# Fitting a nanobody to a DeoR family transcriptional regulator

The surface that the nanobody covered on its target, a DeoR family transcriptional regulator from Pseudomonadota, combined a largely hydrophobic helical patch, a few charged side chains and loops with accessible backbone. All structures here were computed, and every statement about binding rests on a prediction for the interface, not on a measurement.

Target sequence: MTRRADRLFQIVQILRGRRLTTAALLAERLGVSERTVYRDIRDLSLSGVPVEGEAGSGYRLLAATICRR

Starting nanobody: QVQLQESGGGLVQPGGSLRLSCAASGSDAKIFMFGWYRQAPGKQREQVATIIGGTITNYADSVKGRFTISRDNAKNTVYLQMNSLKPEDTAVYYCNADSHDPSRGGYESWGQGTQVTVSS

The two are predicted to dock like this:
């Protein structure tokens, strides 16, 4: 039985690979709906995980940025 | 770079308890996930517990109900409270952190490990 916390951990591990990963691919790998993946991504972001991305284009952990003044 | 230092390992009898600590230092990077992993002789390293942010915890089935991960953001420290210890819990325990900073992006850090031995 995959718990929500287990699924959230797995999403972080997948996104660590630095390739953009679509909600569809995440849903397929995790055995859940895309709606569940969108909710999980939101929950991870609210928890401080630096997720970036857009629906359809895919998600990844935030890339390096230039320090702002 | 985030540097991790574990402490709290040792020898304990079956049924006993230990509390592992892992202090993070050396960087202002934001640590968004801490984890505890372990490796027993002749076995592959396995996930024991993780904490995402401050509240989302995940445990290996073999430790659920016996181990608790927590973090203290003020001290930038993660803990593993290990209760009802069994001989099969004997391993080197490693602290792991996933961090993000503006110049490097996301990266992973590991501690050196601390030995836990459960023996009568």
């Amino acid at each position: 039985m995959t718990r929500r916390a287990d699924r959230l951990f797995q999403i972080v591990q997948i996104l660590r690979g630095r390739r953009l990963t679509t909600a569809a691919l995440l849903a397929e790998r995790l055995g859940v709906s895309e709606r569940t993946v969108y909710r999980d991504i939101r929950d991870l972001s609210l928890s401080g995980v630096p997720v970036e991305g857009e629906a359809g284009s895919g998600y990844r952990l935030l890339a390096a940025t230039i320090c702002r003044r | 770079q985030v540097q991790l230092q574990e402490s709290g390992g040792g020898l304990v009898q079956p049924g006993g308890s230990l509390r592992l600590s892992c202090a993070a230092s050396g960087s202002d990077a934001k640590i968004f996930m801490f984890g505890w992993y372990r490796q027993a002789p002749g076995k592959q390293r396995e996930q024991v517990a993780t904490i995402i942010g401050g509240t989302i915890t995940n445990y290996a089935d073999s430790v659920k109900g016996r181990f608790t991960i927590s973090r203290d953001n003020a001290k930038n420290t993660v803990y593993l409270q290990m209760n009802s210890l069994k001989p099969e819990d004997t391993a080197v325990y490693y602290c792991n952190a996933d961090s993000h900073d503006p110049s490097r992006g996301g990266y992973e850090s590991w501690g050196q490990g601390t030995q836990v031995t459960v023996s009568s």

Residues are numbered sequentially along each chain, not by an antibody scheme. At the start, the binder's CDR1 and CDR2 loops covered target A5, D6, L8, F9, V12, L44, V49 and P50. Its CDR3 reached target L62 and T65, and binder D98 and E108 formed salt bridges with target R16. Each mutant was made from the best nanobody so far, called the parent.

## 1. N58R

Binder N58, in CDR2, lay against target A5, D6 and F9. Replacing it with arginine gave a better predicted binder, which became the parent. R58 no longer touched A5, but stayed against D6 and F9 and formed a salt bridge with D6. Giving this carboxylate a polar partner probably accounted for the gain.

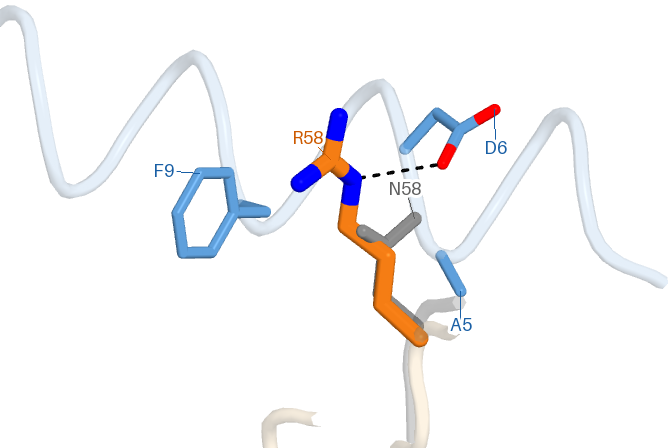
N58R beside target A5, D6 and F9, with the old side chain in gray, the new one in orange and target residues in blue. Here and below, any dashes link polar atoms that lie close in one sampled model; a bond that most other predictions lack is treated as absent in the text.

## 2. T50D, I56W and R104S

In the parent, T50 rested on target F9, I56 lay against target A5 and L8, and R104 grazed target A64. With all three mutated, predicted binding was far weaker, and the parent was kept. The mutant could not be placed reliably on the target. A carboxylate beside F9 or a bulky indole against the helix may have been responsible, but the effects were not separated.

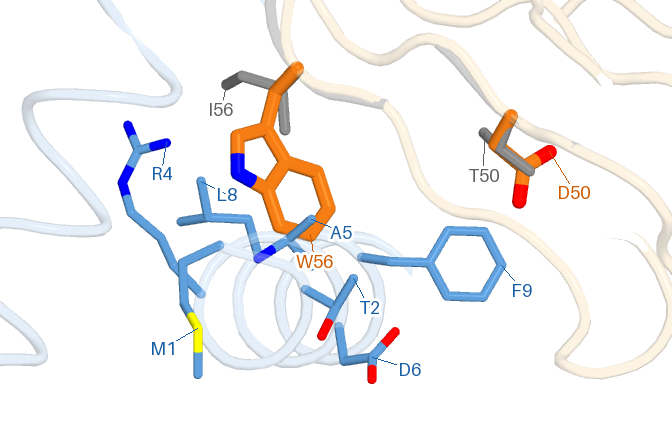
I56W and T50D, with the mutant laid onto the parent's pose, near target M1, T2, R4, A5, D6, L8 and F9.

## 3. F32R

The ring of binder F32, in CDR1, sat against target V49 and P50. The arginine mutant was a far poorer predicted binder and was discarded. No dependable binding orientation emerged, plausibly because this nonpolar site could not compensate a charged group for the loss of surrounding water.

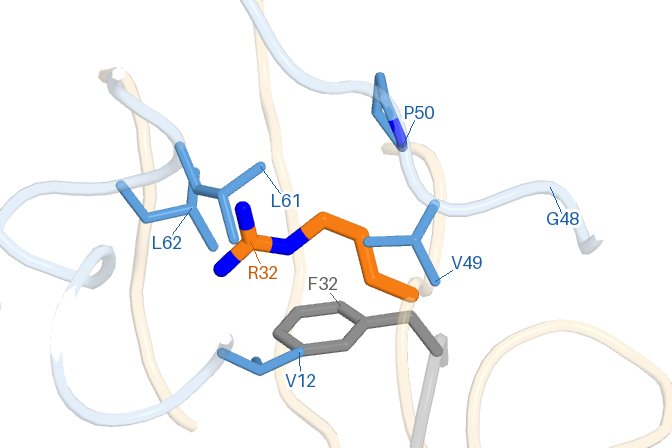
F32R among target V12, G48, V49, P50, L61 and L62.

## 4. F32S

Serine next replaced the same ring over target V49 and P50. Predicted binding was weaker, so F32 stayed. S32 reached only V49, and binder P102 lost its backbone hydrogen bond to target T65, although binder I52 and G54 gained hydrogen bonds to target S47. Together, the mutations at position 32 suggested a need for a large nonpolar side chain.

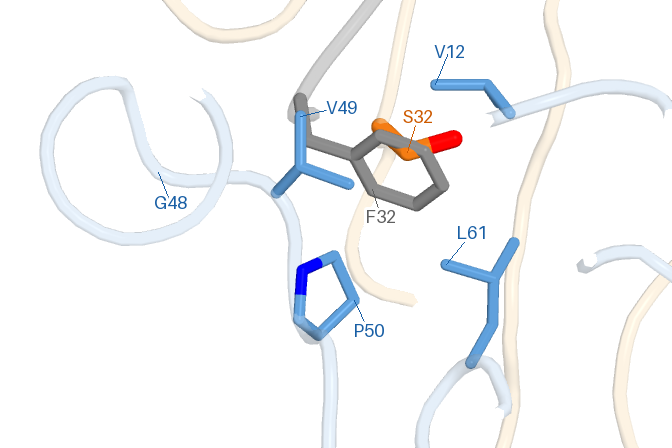
F32S with target V12, G48, V49, P50 and L61.

## 5. S103R

Binder S103, in CDR3, only brushed target A64 and T65. Arginine left predicted binding about the same, and the parent was retained. R103 found no lasting contact with the target, so its added length and charge apparently had little to act on.

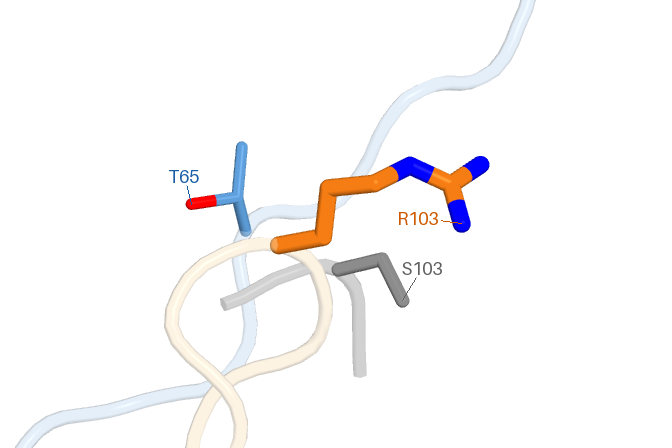
S103R near target T65.

## 6. G54A

Binder G54, in CDR2, had no consistent partner on the target. The alanine mutant was neither a better nor a poorer predicted binder and was not adopted. A54 also stayed clear of the target, which suggested that there was room for a methyl group but nothing for it to touch.

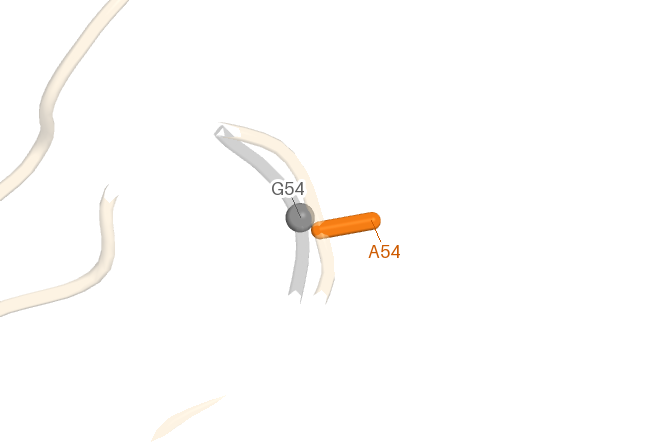
G54A, with no target residue close enough to be drawn.

## 7. R58K

Lysine replaced binder R58, which touched target F9 and formed a salt bridge with target D6. Predicted binding was essentially unchanged, and the parent kept arginine. K58 preserved these interactions and also touched target A5. Either positive group seemed an adequate partner for D6.

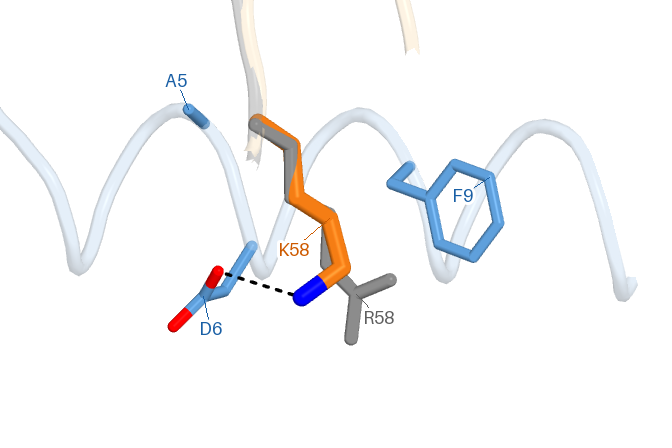
R58K beside target A5, D6 and F9.

## 8. G54A, S103R and G106S

In the parent, G54 lacked a steady contact, S103 skimmed target A64 and T65, and G106 just reached target L62. The triple mutant was a far better predicted binder, and all three mutations were carried forward.

A54 remained out of contact, and R103 only grazed target A64 and I66. S106, however, settled against target L61, hydrogen-bonded through its backbone to target R18, and engaged the backbone of target L62 with both its own backbone and its hydroxyl. Binder P102 gained packing and a backbone hydrogen bond with target I66. Because G54A and S103R had each changed little alone, G106S was the likeliest source of the gain, although cooperation among the mutations could not be excluded.

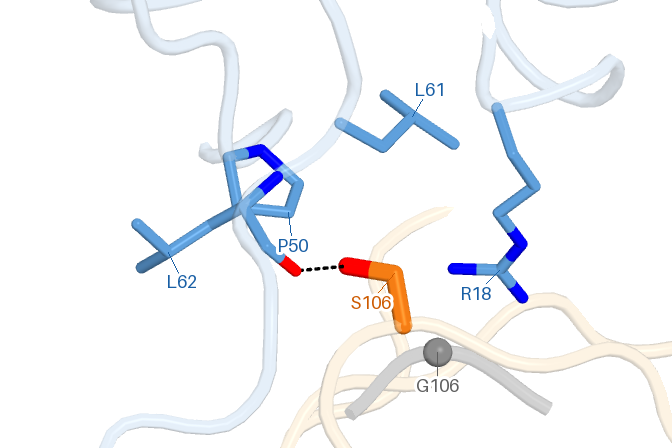
G106S with target R18, P50, L61 and L62.

## 9. G105R

Binder G105 made only glancing contact with target L62, A63 and A64. Arginine here made predicted binding far weaker and was rejected. R105 merely brushed L62, while binder H100 lost its hydrogen bond to that residue's backbone and binder P102 lost its bonds to target T65 and I66. Glycine's small size or backbone freedom probably let CDR3 lie in register with the target loop.

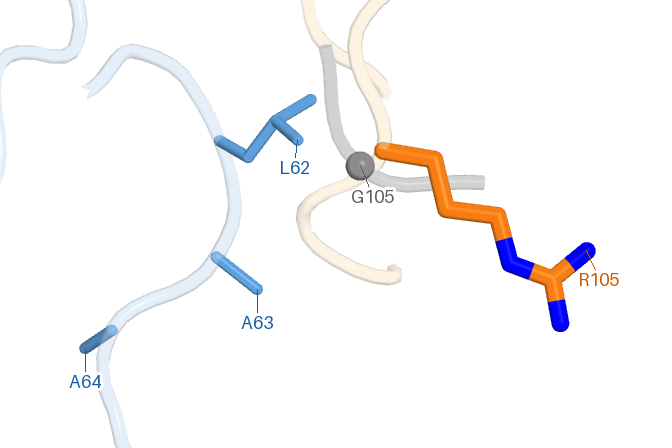
G105R alongside target L62, A63 and A64.

## 10. P102G

Binder P102 made backbone hydrogen bonds with target T65 and I66 and leaned on I66. The glycine mutant was a poorer predicted binder, so proline remained. G102 held only the bond to T65, and binder H100 lost its hydrogen bond to target L62. The proline ring likely supplied both a packing surface and the rigidity to align the loop.

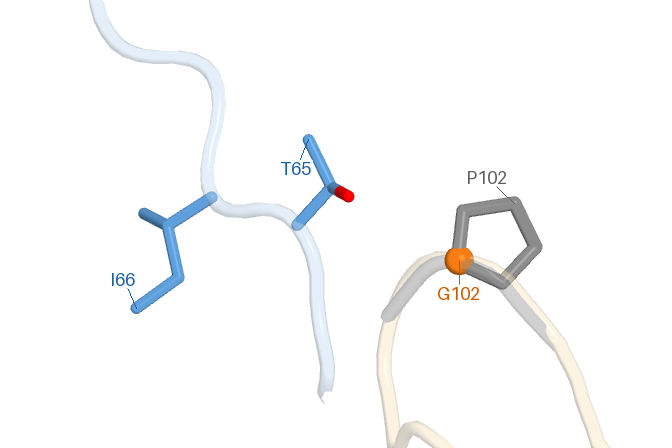
P102G next to target T65 and I66.

## 11. R58S

Binder R58, lying against target F9 and paired with target D6, was changed to serine. Predicted binding was stronger, and this mutant became the parent. S58 touched target A5 and hydrogen-bonded to D6, while the binder's framework residue Q47 came to rest on F9. A salt bridge was therefore unnecessary. Arginine, lysine and serine all offered D6 a polar partner, but the smallest may also have left room for the framework to approach.

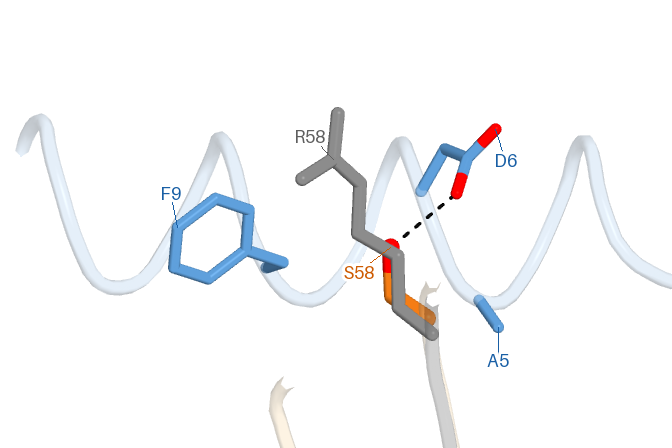
R58S beside target A5, D6 and F9.

## 12. R103L

In this parent, R103 lay against target I66. Leucine made no appreciable difference to predicted binding and was not carried forward. L103 instead touched target R68 and hydrogen-bonded to it through the binder backbone, apparently exchanging one peripheral interaction for another of similar value.

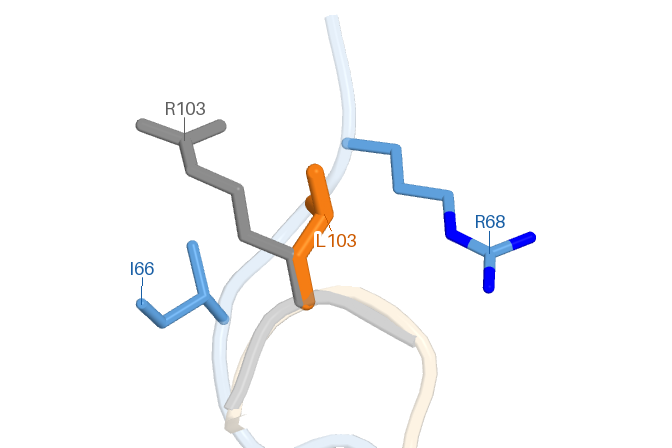
R103L with target I66 and R68.

## 13. I52L, R103F and E108W

Binder I52 contacted target L8 and L44, R103 touched target I66, and E108 lay against target R16 in a salt bridge. Mutating all three produced a far poorer predicted binder, and the parent stood. L52 touched target L44 and V49 but not L8, F103 met target I66 and R68, and W108 rested on R16 without pairing with its charge. The lost salt bridge and the shifted hydrophobic packing were both plausible causes, but this mutant could not distinguish them.

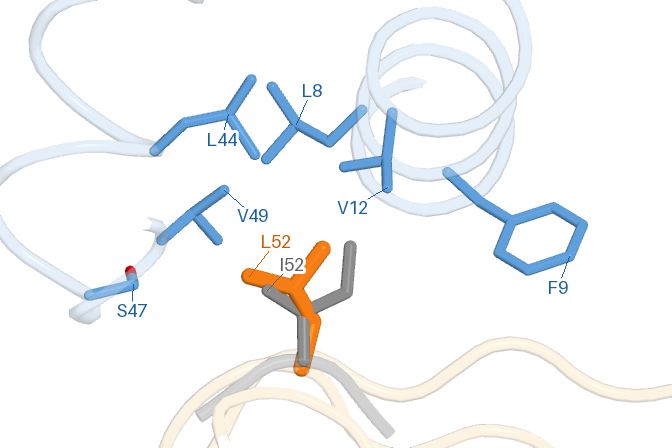
I52L in the triple mutant, among target L8, F9, V12, L44, S47 and V49.

## 14. G53Y

Tyrosine replaced binder G53, which had only skimmed target S47. Predicted binding became much weaker, and glycine was retained. Y53 lay against target S47 and G48, and binder F32 gained contact with target L61, but binder I52 lost its hold on target L8 and L44. The large ring seemed to have levered its neighbour off a more valuable site.

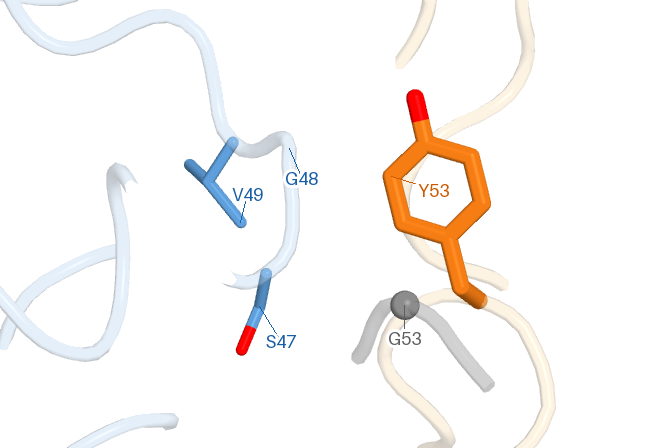
G53Y near target S47, G48 and V49.

## 15. I52L

Binder I52, which spanned target L8 and L44, was now changed to leucine alone. This mutant was a poorer predicted binder and was set aside. L52 kept those contacts and added target V49, so the contacts did not explain the result; isoleucine's branching may simply have fitted better. The loss was smaller than in mutant 13, implying that R103F, E108W or both had contributed there.

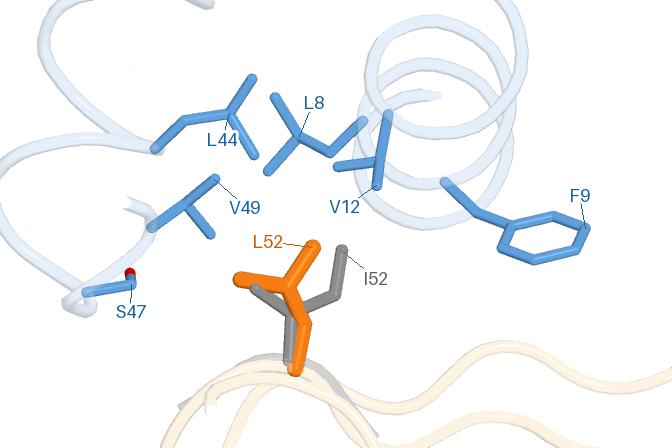
I52L alone, among target L8, F9, V12, L44, S47 and V49.

## 16. I52T

Threonine, branched like isoleucine but smaller and polar, took the same position over target L8 and L44. Predicted binding was far weaker, and I52 stayed. T52 scarcely reached target L44 and V49. In CDR3, H100 lost its hydrogen bond to target L62, and P102 lost its bond and packing with target I66. Position 52 appeared to need nonpolar bulk as well as a particular shape, perhaps to seat the whole nanobody.

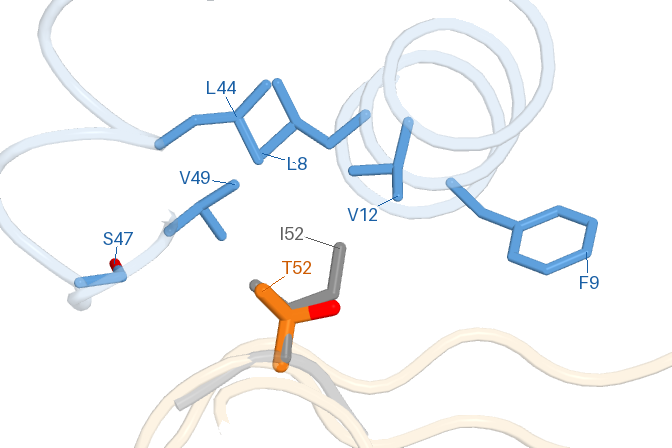
I52T among target L8, F9, V12, L44, S47 and V49.

## 17. S106A

Binder S106 touched target L61 and hydrogen-bonded to the backbone of target L62 through both backbone and side chain. Alanine gave a poorer predicted binder, leaving the parent in place. A106 kept the packing and the backbone pairing, and its backbone also bonded to target R18. However, the side-chain bond to L62 was gone, as was the one from binder H100. This supported a contribution from the serine hydroxyl itself.

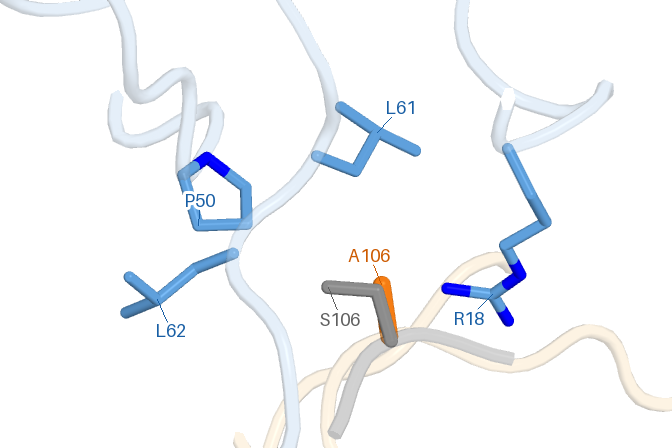
S106A with target R18, P50, L61 and L62.

## 18. S106D

Aspartate was then substituted for the same serine beside target L61 and L62. Predicted binding was much weaker, and the mutation was dropped. No trustworthy pose was obtained. A charged aspartate cannot donate a side-chain hydrogen bond to a backbone carbonyl as serine can, and burying it beside leucines would probably cost more than simply removing the hydroxyl.

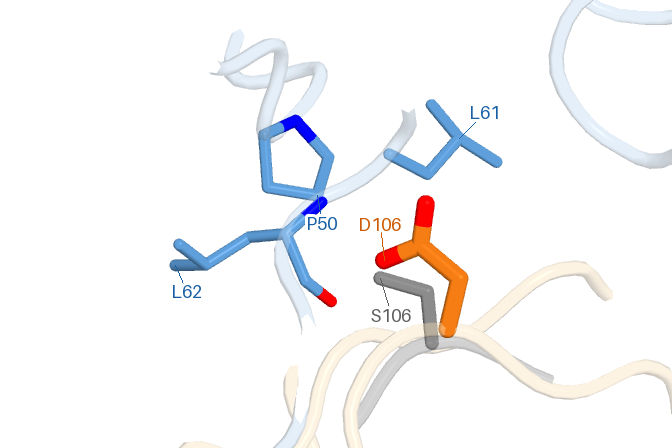
S106D, with the mutant laid onto the parent's pose, near target P50, L61 and L62.

## 19. G105N

Binder G105, in light contact with target L62, A63 and A64, was mutated to asparagine. The result was a far poorer predicted binder, which was not kept. N105 brushed the same residues, but binder P102 lost its backbone bonds to target T65 and I66 and its packing on I66. As with arginine, the damage appeared elsewhere in the loop, again suggesting that glycine permitted its shape.

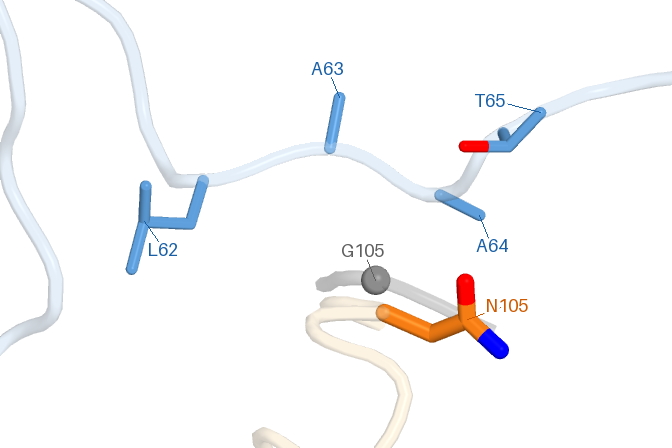
G105N alongside target L62, A63, A64 and T65.

## The final design and what the target wanted

The best design overall was mutant 11, a far better predicted binder than the starting nanobody, from which it differed by G54A, N58S, S103R and G106S. Its confidently modelled interface also included a salt bridge from binder K64 to target D6 and a hydrogen bond from binder N96 to target R16.

Final nanobody: QVQLQESGGGLVQPGGSLRLSCAASGSDAKIFMFGWYRQAPGKQREQVATIIGATITSYADSVKGRFTISRDNAKNTVYLQMNSLKPEDTAVYYCNADSHDPRRGSYESWGQGTQVTVSS

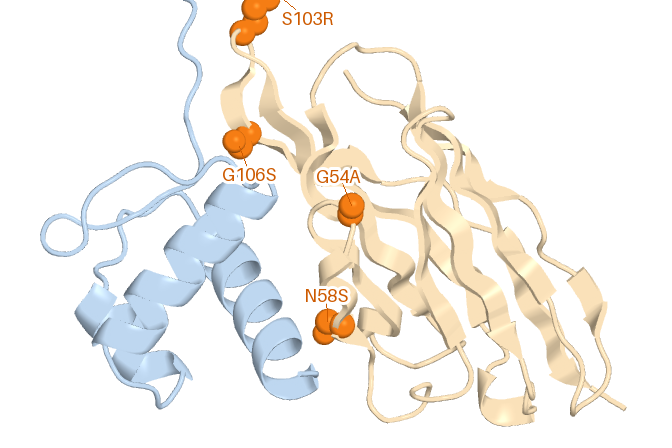
The whole final complex, with the target in pale blue, the binder in pale orange and side chains that differ from the start as orange spheres.

The predictions favored well-fitted nonpolar side chains over the hydrophobic patch: phenylalanine at binder position 32 for target V49 and P50, and isoleucine at 52 for target L8 and L44. Binder M33, Q47, T50 and I56 completed this cover, although none was tested alone. Target D6 was best served by a small hydrogen-bond donor, serine, at binder position 58, while target R16 was met by the binder's acidic D98 and E108.

Along the target loop from L61 to I66, the predictions favored a CDR3 shaped to hydrogen-bond with the backbone, with H100 in place, rigid proline at 102, glycine at 105 and a serine hydroxyl at 106. Binder positions 54 and 103 tolerated the single mutations tried. The changes to avoid, by these predictions, were charged or small polar residues at 32, even close relatives of isoleucine at 52, a bulky ring at 53, glycine at 102, added side chains at 105, and loss of the hydroxyl at 106, especially in exchange for a negative charge.